Minibinder substitutions against a Pseudoalteromonas DUF3224 protein

The target is a DUF3224 domain-containing protein from Pseudoalteromonas.

Target sequence: MKWQGEFQITDWQEQTRESNVVLAGGKLTTAVVKHVYQGDIIGSGELQYSMAYDAEGSAHFSGIELIQMELGAQTHILVLSHKGKFSQGVAGSEFEVVACEPTHSILGAHGTFTSGEGGTAKYCLEKRS

Starting binder sequence: NEDEKEFSPEELEEVREFKRFMVRNGYPVMLGAEIPGTGGDLRFRVLVRLLKKGKEKEALERVKDNPLHERFVKEMIEAYKEFEEELKKAQ

The predicted pose of the binder on its target:
Amino acid sequence: MKWQGEFQITDWQEQTRESNVVLAGGKLTTAVVKHVYQGDIIGSGELQYSMAYDAEGSAHFSGIELIQMELGAQTHILVLSHKGKFSQGVAGSEFEVVACEPTHSILGAHGTFTSGEGGTAKYCLEKRS
Amino acid sequence: NEDEKEFSPEELEEVREFKRFMVRNGYPVMLGAEIPGTGGDLRFRVLVRLLKKGKEKEALERVKDNPLHERFVKEMIEAYKEFEEELKKAQ
Repeated sequence: MKWQGEFQITDWQEQTRESNVVLAGGKLTTAVVKHVYQGDIIGSGELQYSMAYDAEGSAHFSGIELIQMELGAQTHILVLSHKGKFSQGVAGSEFEVVACEPTHSILGAHGTFTSGEGGTAKYCLEKRS
Repeated sequence: NEDEKEFSPEELEEVREFKRFMVRNGYPVMLGAEIPGTGGDLRFRVLVRLLKKGKEKEALERVKDNPLHERFVKEMIEAYKEFEEELKKAQ
């Protein structure tokens, strides 16, 4: 089973942690990022990031995303567990759907997203039968 | 257009120094993801050149159709003013 499409970033709120953890001129942050989904997933998402930037502006991140997936008159709440990297102007993530309520066949799917232009990203999820 | 001419090695190092300044002072750096396949930072480099020339209005004009990018460029303008002040104090 496969799900694919795009999302658009619609908000980005990020704060530097006040910790004195030194990352060789980098920083630690948290961020809340909002998405609008199109394609096989239709709805909205909110991703909470924890980010570790190096001095050059690349970052490693992890996060939990909540997606409100609309299917006709029904809404499924998906929880995605993300791990990824921002480097050379491109963000990429690998993730898993770790919860889904009410349940749906997308539960346990693994996927990726890769950032594109204008705050967009392409996503693809797969699940073995 | 003179603002889009090739970047010398010296100009590229200045852009990198400003990007490092933005990182260590908590400014966002995500705008460079807009043009995959062009070296990643082409739009960022042009914006820095405009800001160095005091062309803040032109920098905002280039991104006025995207509110998220407009917010980023406003933060970039603020960061560049601080960067210039830091450079003056280091002299």

All structures and binding effects described here are computed predictions, not measurements.

The first mutant carries L68Y, in binder helix 5. The starting design has no reliable pose on the target, so Leu68 has no contacts to assign. The L68Y mutant is predicted to bind more weakly than the start. It also lacks a dependable pose, which leaves the decline unexplained, and Leu68 stays.

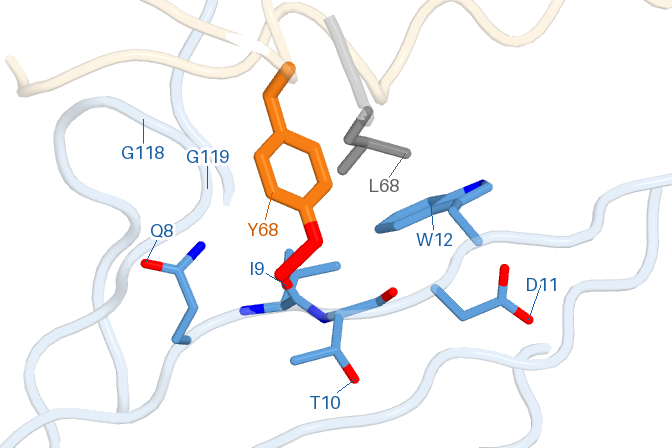
L68Y near target Ile9, Thr10, Asp11 and Trp12, with the old side chain gray, the new one orange and target residues blue. These views use one predicted model apiece and draw its polar contacts as dashes; the text follows the consensus of the predictions, so the two can differ.

E34L replaces a helix 2 glutamate, likewise without assignable contacts. After E34L, the predicted affinity for the target is higher, and this becomes the best design so far. The binder now takes up a defined position, with Leu34 resting against target Ile9 and Gly119 and forming a backbone hydrogen bond with Gly119. Leucine probably suits this nonpolar spot because it can be buried without the cost of stripping water from a charge.

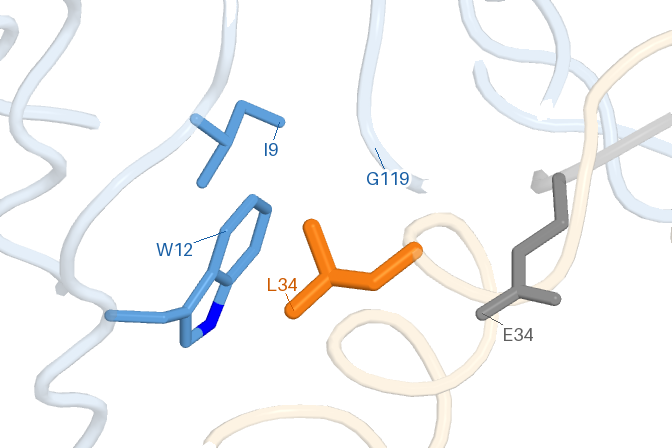
E34L with target Ile9, Trp12 and Gly119.

Consider R71Y, in helix 5, where the arginine hydrogen-bonds to the backbone of target Trp12. Relative to the best design so far, predicted affinity is greatly lowered. The mutant has no credible pose. Tyrosine probably cannot reproduce the reach and hydrogen bonding of arginine at this target strand, and Arg71 is kept.

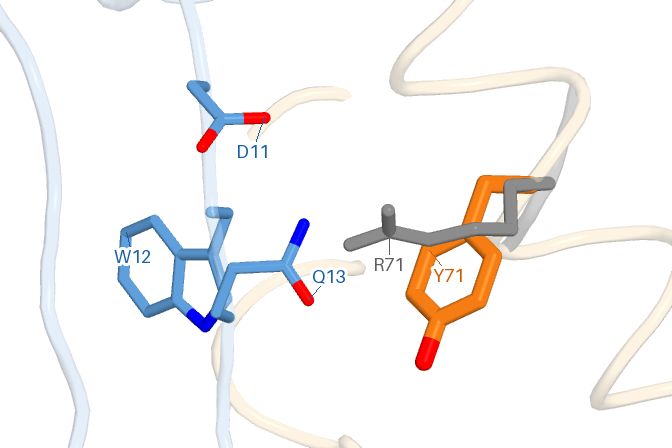
R71Y with target Asp11, Trp12 and Gln13.

The next mutant pairs K19N with E82K. Lys19, in helix 1, lies against target Glu56, while Glu82, in helix 5, makes no lasting target contact. This mutant is expected to bind more strongly than the best design so far, and both substitutions carry forward. Asn19 hydrogen-bonds to the Glu56 backbone, and Lys82 stays off the interface. Binder Leu34 gains target Phe86 and binder Ile35 forms a backbone bond with target Gly118, while contacts from binder Val23, Asp41 and His69 lapse. Better seating of helix 2 may explain the gain, but neither substitution can be credited alone.

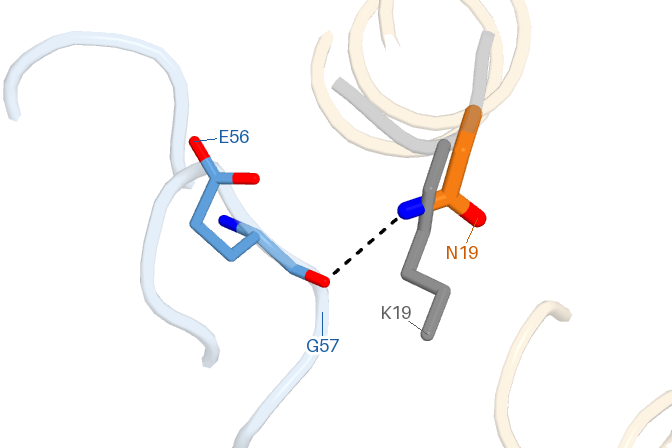
K19N with target Glu56 and Gly57.

M30L and L34W both alter helix 2. Met30 nestles among target Trp12, Met51, Tyr53 and Phe86, and Leu34 touches Trp12 and Phe86 while bonding to the Gly119 backbone. After these substitutions, the predicted affinity is much lower. No trustworthy pose remains, and both are dropped. Branched leucine may fit less well than flexible methionine, or tryptophan may be too bulky at 34; this mutant cannot separate the two.

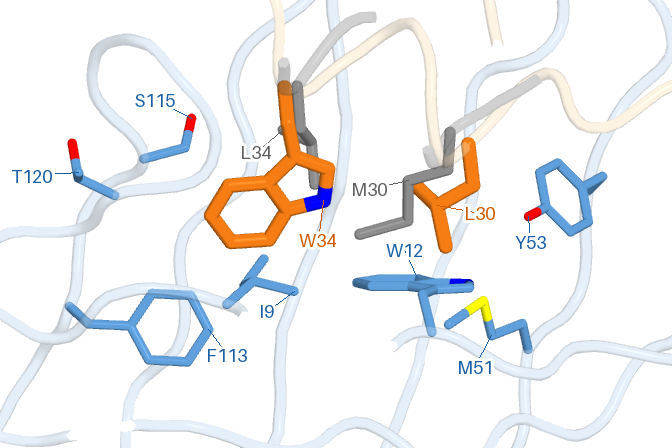
M30L and L34W with target Ile9, Trp12, Met51 and Tyr53.

Consider R24K, Y27F, V29A and R71V together. Binder Arg24 grazes target Gly25, the backbone of binder Tyr27 bonds to target Lys27, and binder Val29 leans on target Tyr53. Arg71 makes a salt bridge to target Asp11 alongside its Trp12 bond. Predicted affinity is sharply lowered, and the set is discarded. The pose becomes uncertain. Losing Arg71 is a plausible cause, given R71Y, though the smaller side chain at 29 could also contribute.

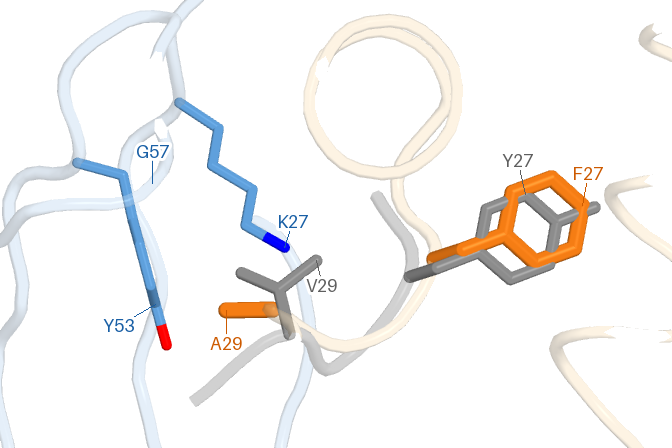
V29A and Y27F with target Lys27, Tyr53 and Gly57.

Y27S and T38N change two binder loop residues: Tyr27, with its backbone bond to target Lys27, and Thr38, which touches and hydrogen-bonds to target Glu117. The mutant is predicted to bind more weakly than the best design so far, and is not kept. Ser27 retains the backbone bond, while Asn38 bonds to the target Ser115 backbone and contacts Gly116 and Glu117. The binder shifts: Leu31 and His69 gain contacts, but Met30 loses target Met51 and Phe86, and Ile35 loses its Gly118 bond. The new contacts apparently do not repay the disturbance around Met30.

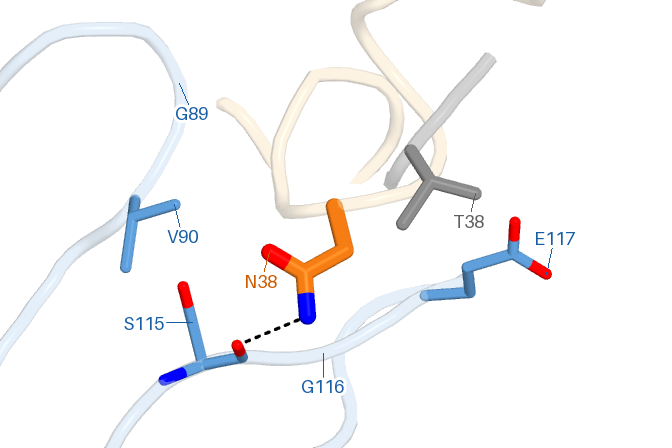
T38N with target Ser115, Gly116 and Glu117.

T38H alters only the threonine that bonds to target Glu117. After T38H, the predicted affinity is lower, so Thr38 stays. His38 merely brushes target Gln88. Binder Val23 regains target Gly26, but Leu34 loses target Trp12 and Phe86, and Ile35 its Gly118 bond. The likely cost is giving up the Glu117 bond while also loosening helix 2.

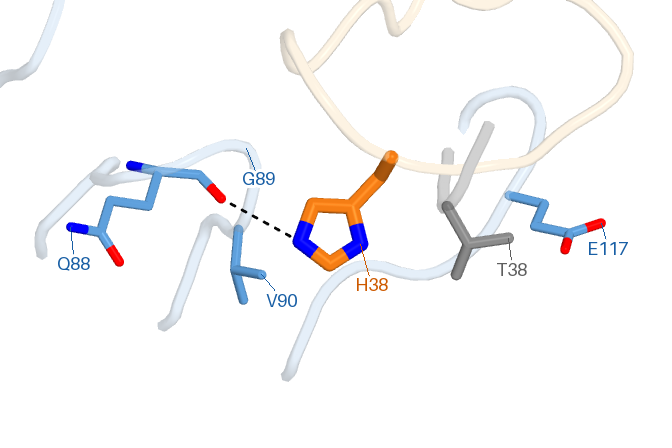
T38H with target Gln88, Val90 and Glu117.

Consider D3E, N19K, L31N and I35K. Binder Asp3 has no stable target contact, Asn19 bonds to the target Glu56 backbone, Leu31 sits against target Trp12, and Ile35 bonds to target Gly118 through its backbone. Predicted affinity is greatly lowered, and none of the four is kept. The binder cannot be placed reliably. Putting polar asparagine against the Trp12 ring is one likely cost, although it is not tested alone.

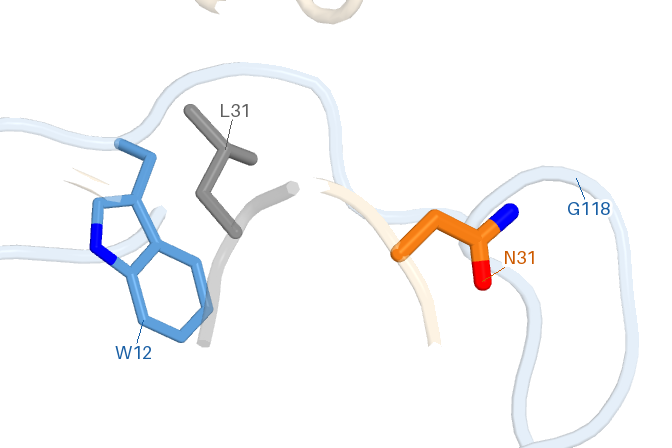
L31N with target Trp12 and Gly118.

Another mutant combines E14L, M30F, L34E and K82E. Binder Glu14 and Lys82 hold no persistent target contacts, whereas Met30 and Leu34 both lie against target Trp12 and Phe86. This mutant is expected to bind far more weakly than the best design so far. It has no dependable pose and is set aside. Returning a charge to 34 undoes the earlier helpful substitution and is a likely cause, while the effect of rigid phenylalanine at 30 cannot be isolated.

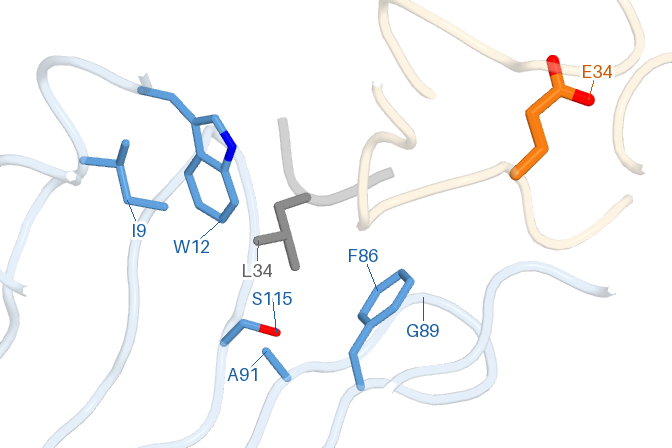
L34E with target Ile9, Trp12, Phe86 and Ala91.

N19S shortens the binder side chain that bonds to the target Glu56 backbone. After N19S, the predicted affinity is much lower, and Asn19 stays. No convincing pose is found. Serine may be too short to reach Glu56, which both lysine and asparagine can contact, though that hardly explains so large a drop.

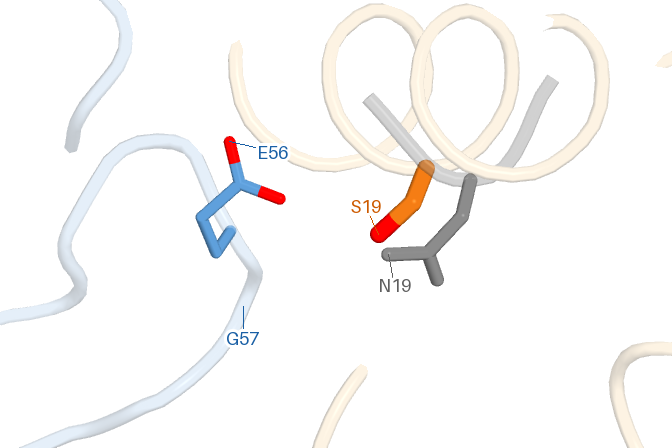
N19S with target Glu56 and Gly57.

Consider V23I, in helix 1, where the valine rests on target Ala55. Relative to the best design so far, predicted affinity is steeply lowered, so Val23 remains. The mutant has no settled pose. Isoleucine adds just one carbon, which suggests that there is little spare room against the target's loops here.

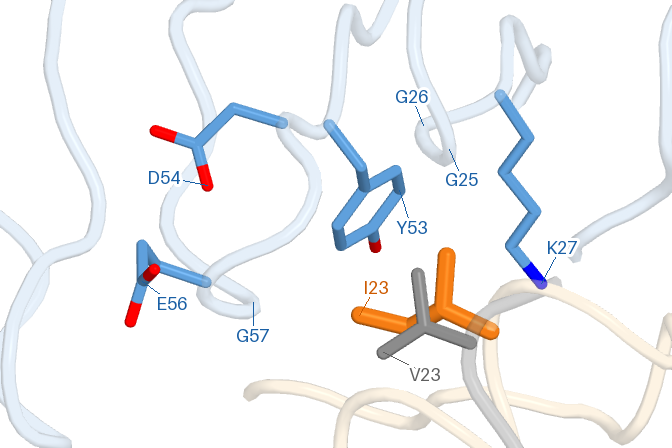
V23I with target Gly26, Lys27, Tyr53 and Glu56.

N19K, T38R, G39N and R45P come next, as one mutant. Binder Asn19 bonds to the target Glu56 backbone and Thr38 to target Glu117, while Gly39 and Arg45 have no regular target partner. The mutant is predicted to bind more strongly, and it becomes the best design so far. Lys19 only skims Glu56, Arg38 only skims target Thr120, and Asn39 and Pro45 make no lasting contact. Elsewhere, binder Val23, Val29 and Met30 gain target Gly26, Gly57 and Tyr49, respectively. Binder Leu34 loses Phe86, Ile35 loses Gly118 and Leu68 loses Ile9. The gain may come from this repacking, with no single substitution identifiable as its source. Evidently neither Asn19 nor Thr38 is indispensable.

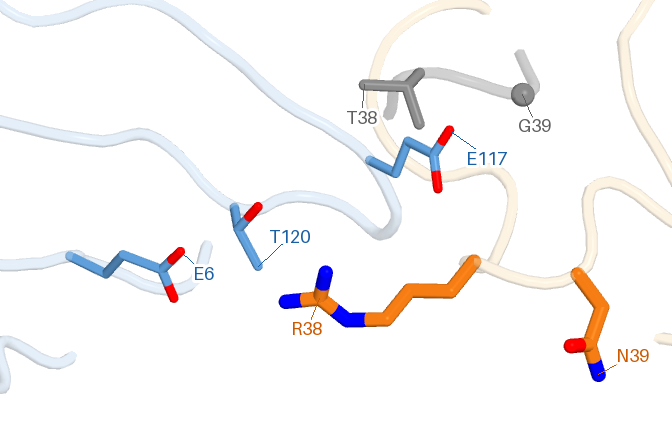
T38R and G39N with target Glu6, Glu117 and Thr120.

P36Q replaces a helix 2 proline that has a backbone hydrogen bond with target Gly118. After P36Q, the predicted affinity is higher, and the substitution carries forward. Gln36 itself has only a glancing contact with target Glu117, but the backbones of binder Arg38 and Asn39 now bond to that residue, as does the Asn39 side chain. Removing the rigid proline probably lets the following loop settle against the target.

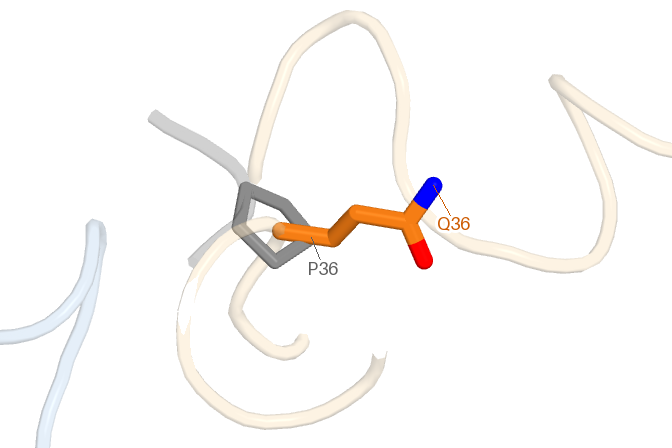
P36Q, with no target residue close enough to be drawn.

Consider L34P. The leucine now contacts target Ile9, Trp12 and Ala91, and retains its backbone bond with Gly119. Predicted affinity is greatly lowered, so Leu34 stays. Pro34 keeps the backbone bond but none of the nonpolar packing. Binder Leu68 picks up target Thr10, while Arg71 loses its salt bridge to target Asp11. The backbone bond alone seems insufficient: proline probably fills the site poorly and may also distort helix 2.

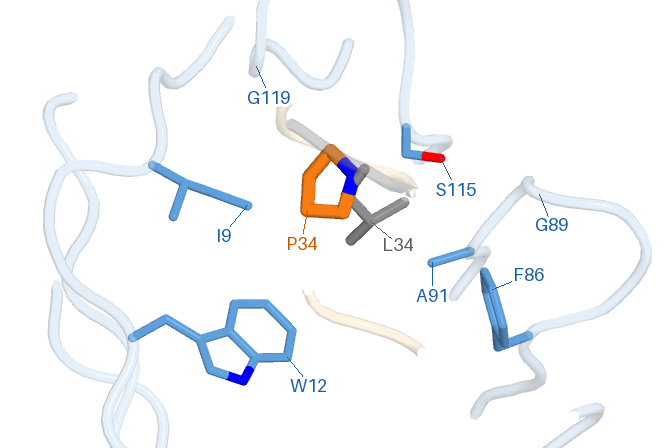
L34P with target Ile9, Trp12, Phe86, Ala91 and Gly119.

K53E, D65N, F72Y and Y80F alter binder helix 3, a loop and helix 5, all at positions without sustained target contact. This mutant is expected to bind more strongly than the best design so far, and all four carry forward. The new residues also stay off the interface, and binder Leu68 loses a contact with target Asp11. The contacts do not explain the gain, which might arise within the binder's own fold.

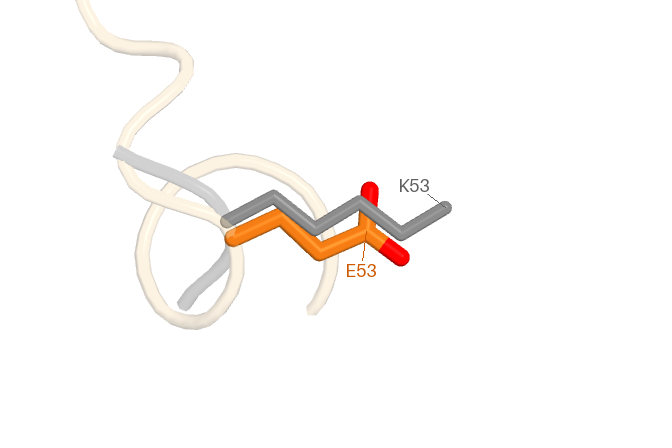
K53E, with no target residue near enough to be shown.

L68K replaces a leucine that lightly touches the target strand from Ile9 to Trp12. After L68K, the predicted affinity is much lower, and the substitution is dropped. The mutant has no reliable pose. Since tyrosine also fared worse here, a compact nonpolar side chain may be needed, perhaps as much to support the binder as to contact the target.

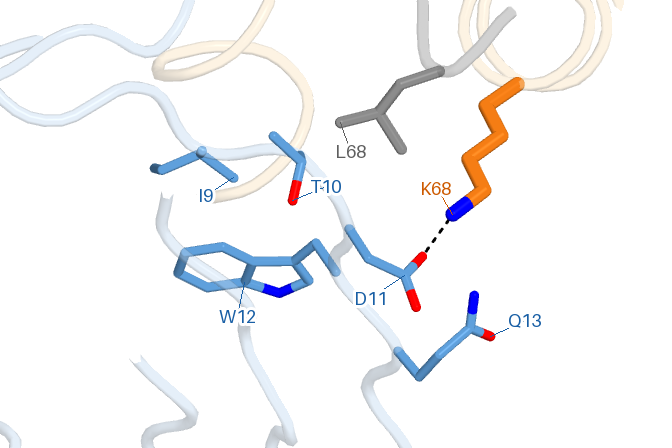
L68K with target Ile9, Thr10, Asp11 and Trp12.

The best design overall is the one completed by K53E, D65N, F72Y and Y80F. It also carries E34L, P36Q, T38R, G39N, R45P and E82K, with position 19 back to lysine. It is predicted to bind far better than the start, through a confidently modelled interface.

Final binder sequence: NEDEKEFSPEELEEVREFKRFMVRNGYPVMLGALIQGRNGDLRFPVLVRLLKEGKEKEALERVKNNPLHERYVKEMIEAFKKFEEELKKAQ

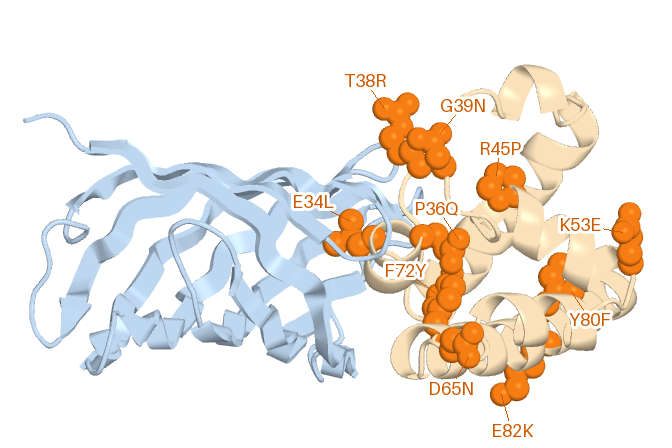
The final complex, with the target pale blue, the binder pale orange and side chains that differ from the start as orange spheres.

Against this target, the predictions favor a nonpolar center on binder helix 2. Met30 fits among target Trp12, Tyr49, Met51, Tyr53, Phe61 and Phe86, and Leu34 covers Ile9, Trp12, Phe86 and Ala91, with binder Leu31 and Ala33 adding contacts to Trp12 and Phe86, respectively. Leucine at 34 has the most direct support, whereas methionine at 30 was only replaced in combinations. Nearby, valines suit binder position 23, against target Gly26 and Lys27, and position 29, against target Tyr53 and Gly57.

Around this center, the predictions favor polar anchors: binder Arg71 to target Asp11 and the Trp12 backbone, binder Arg20 to target Glu56, and the binder Tyr27 backbone to target Lys27. The backbones of binder Leu34 and Ile35 bond to target Gly119, and glutamine in place of Pro36 appears to let Arg38 and Asn39 engage target Glu117. The predictions disfavor glutamate or proline at 34, extra bulk at 23, serine at 19, histidine at 38, tyrosine or lysine at 68, and giving up Arg71.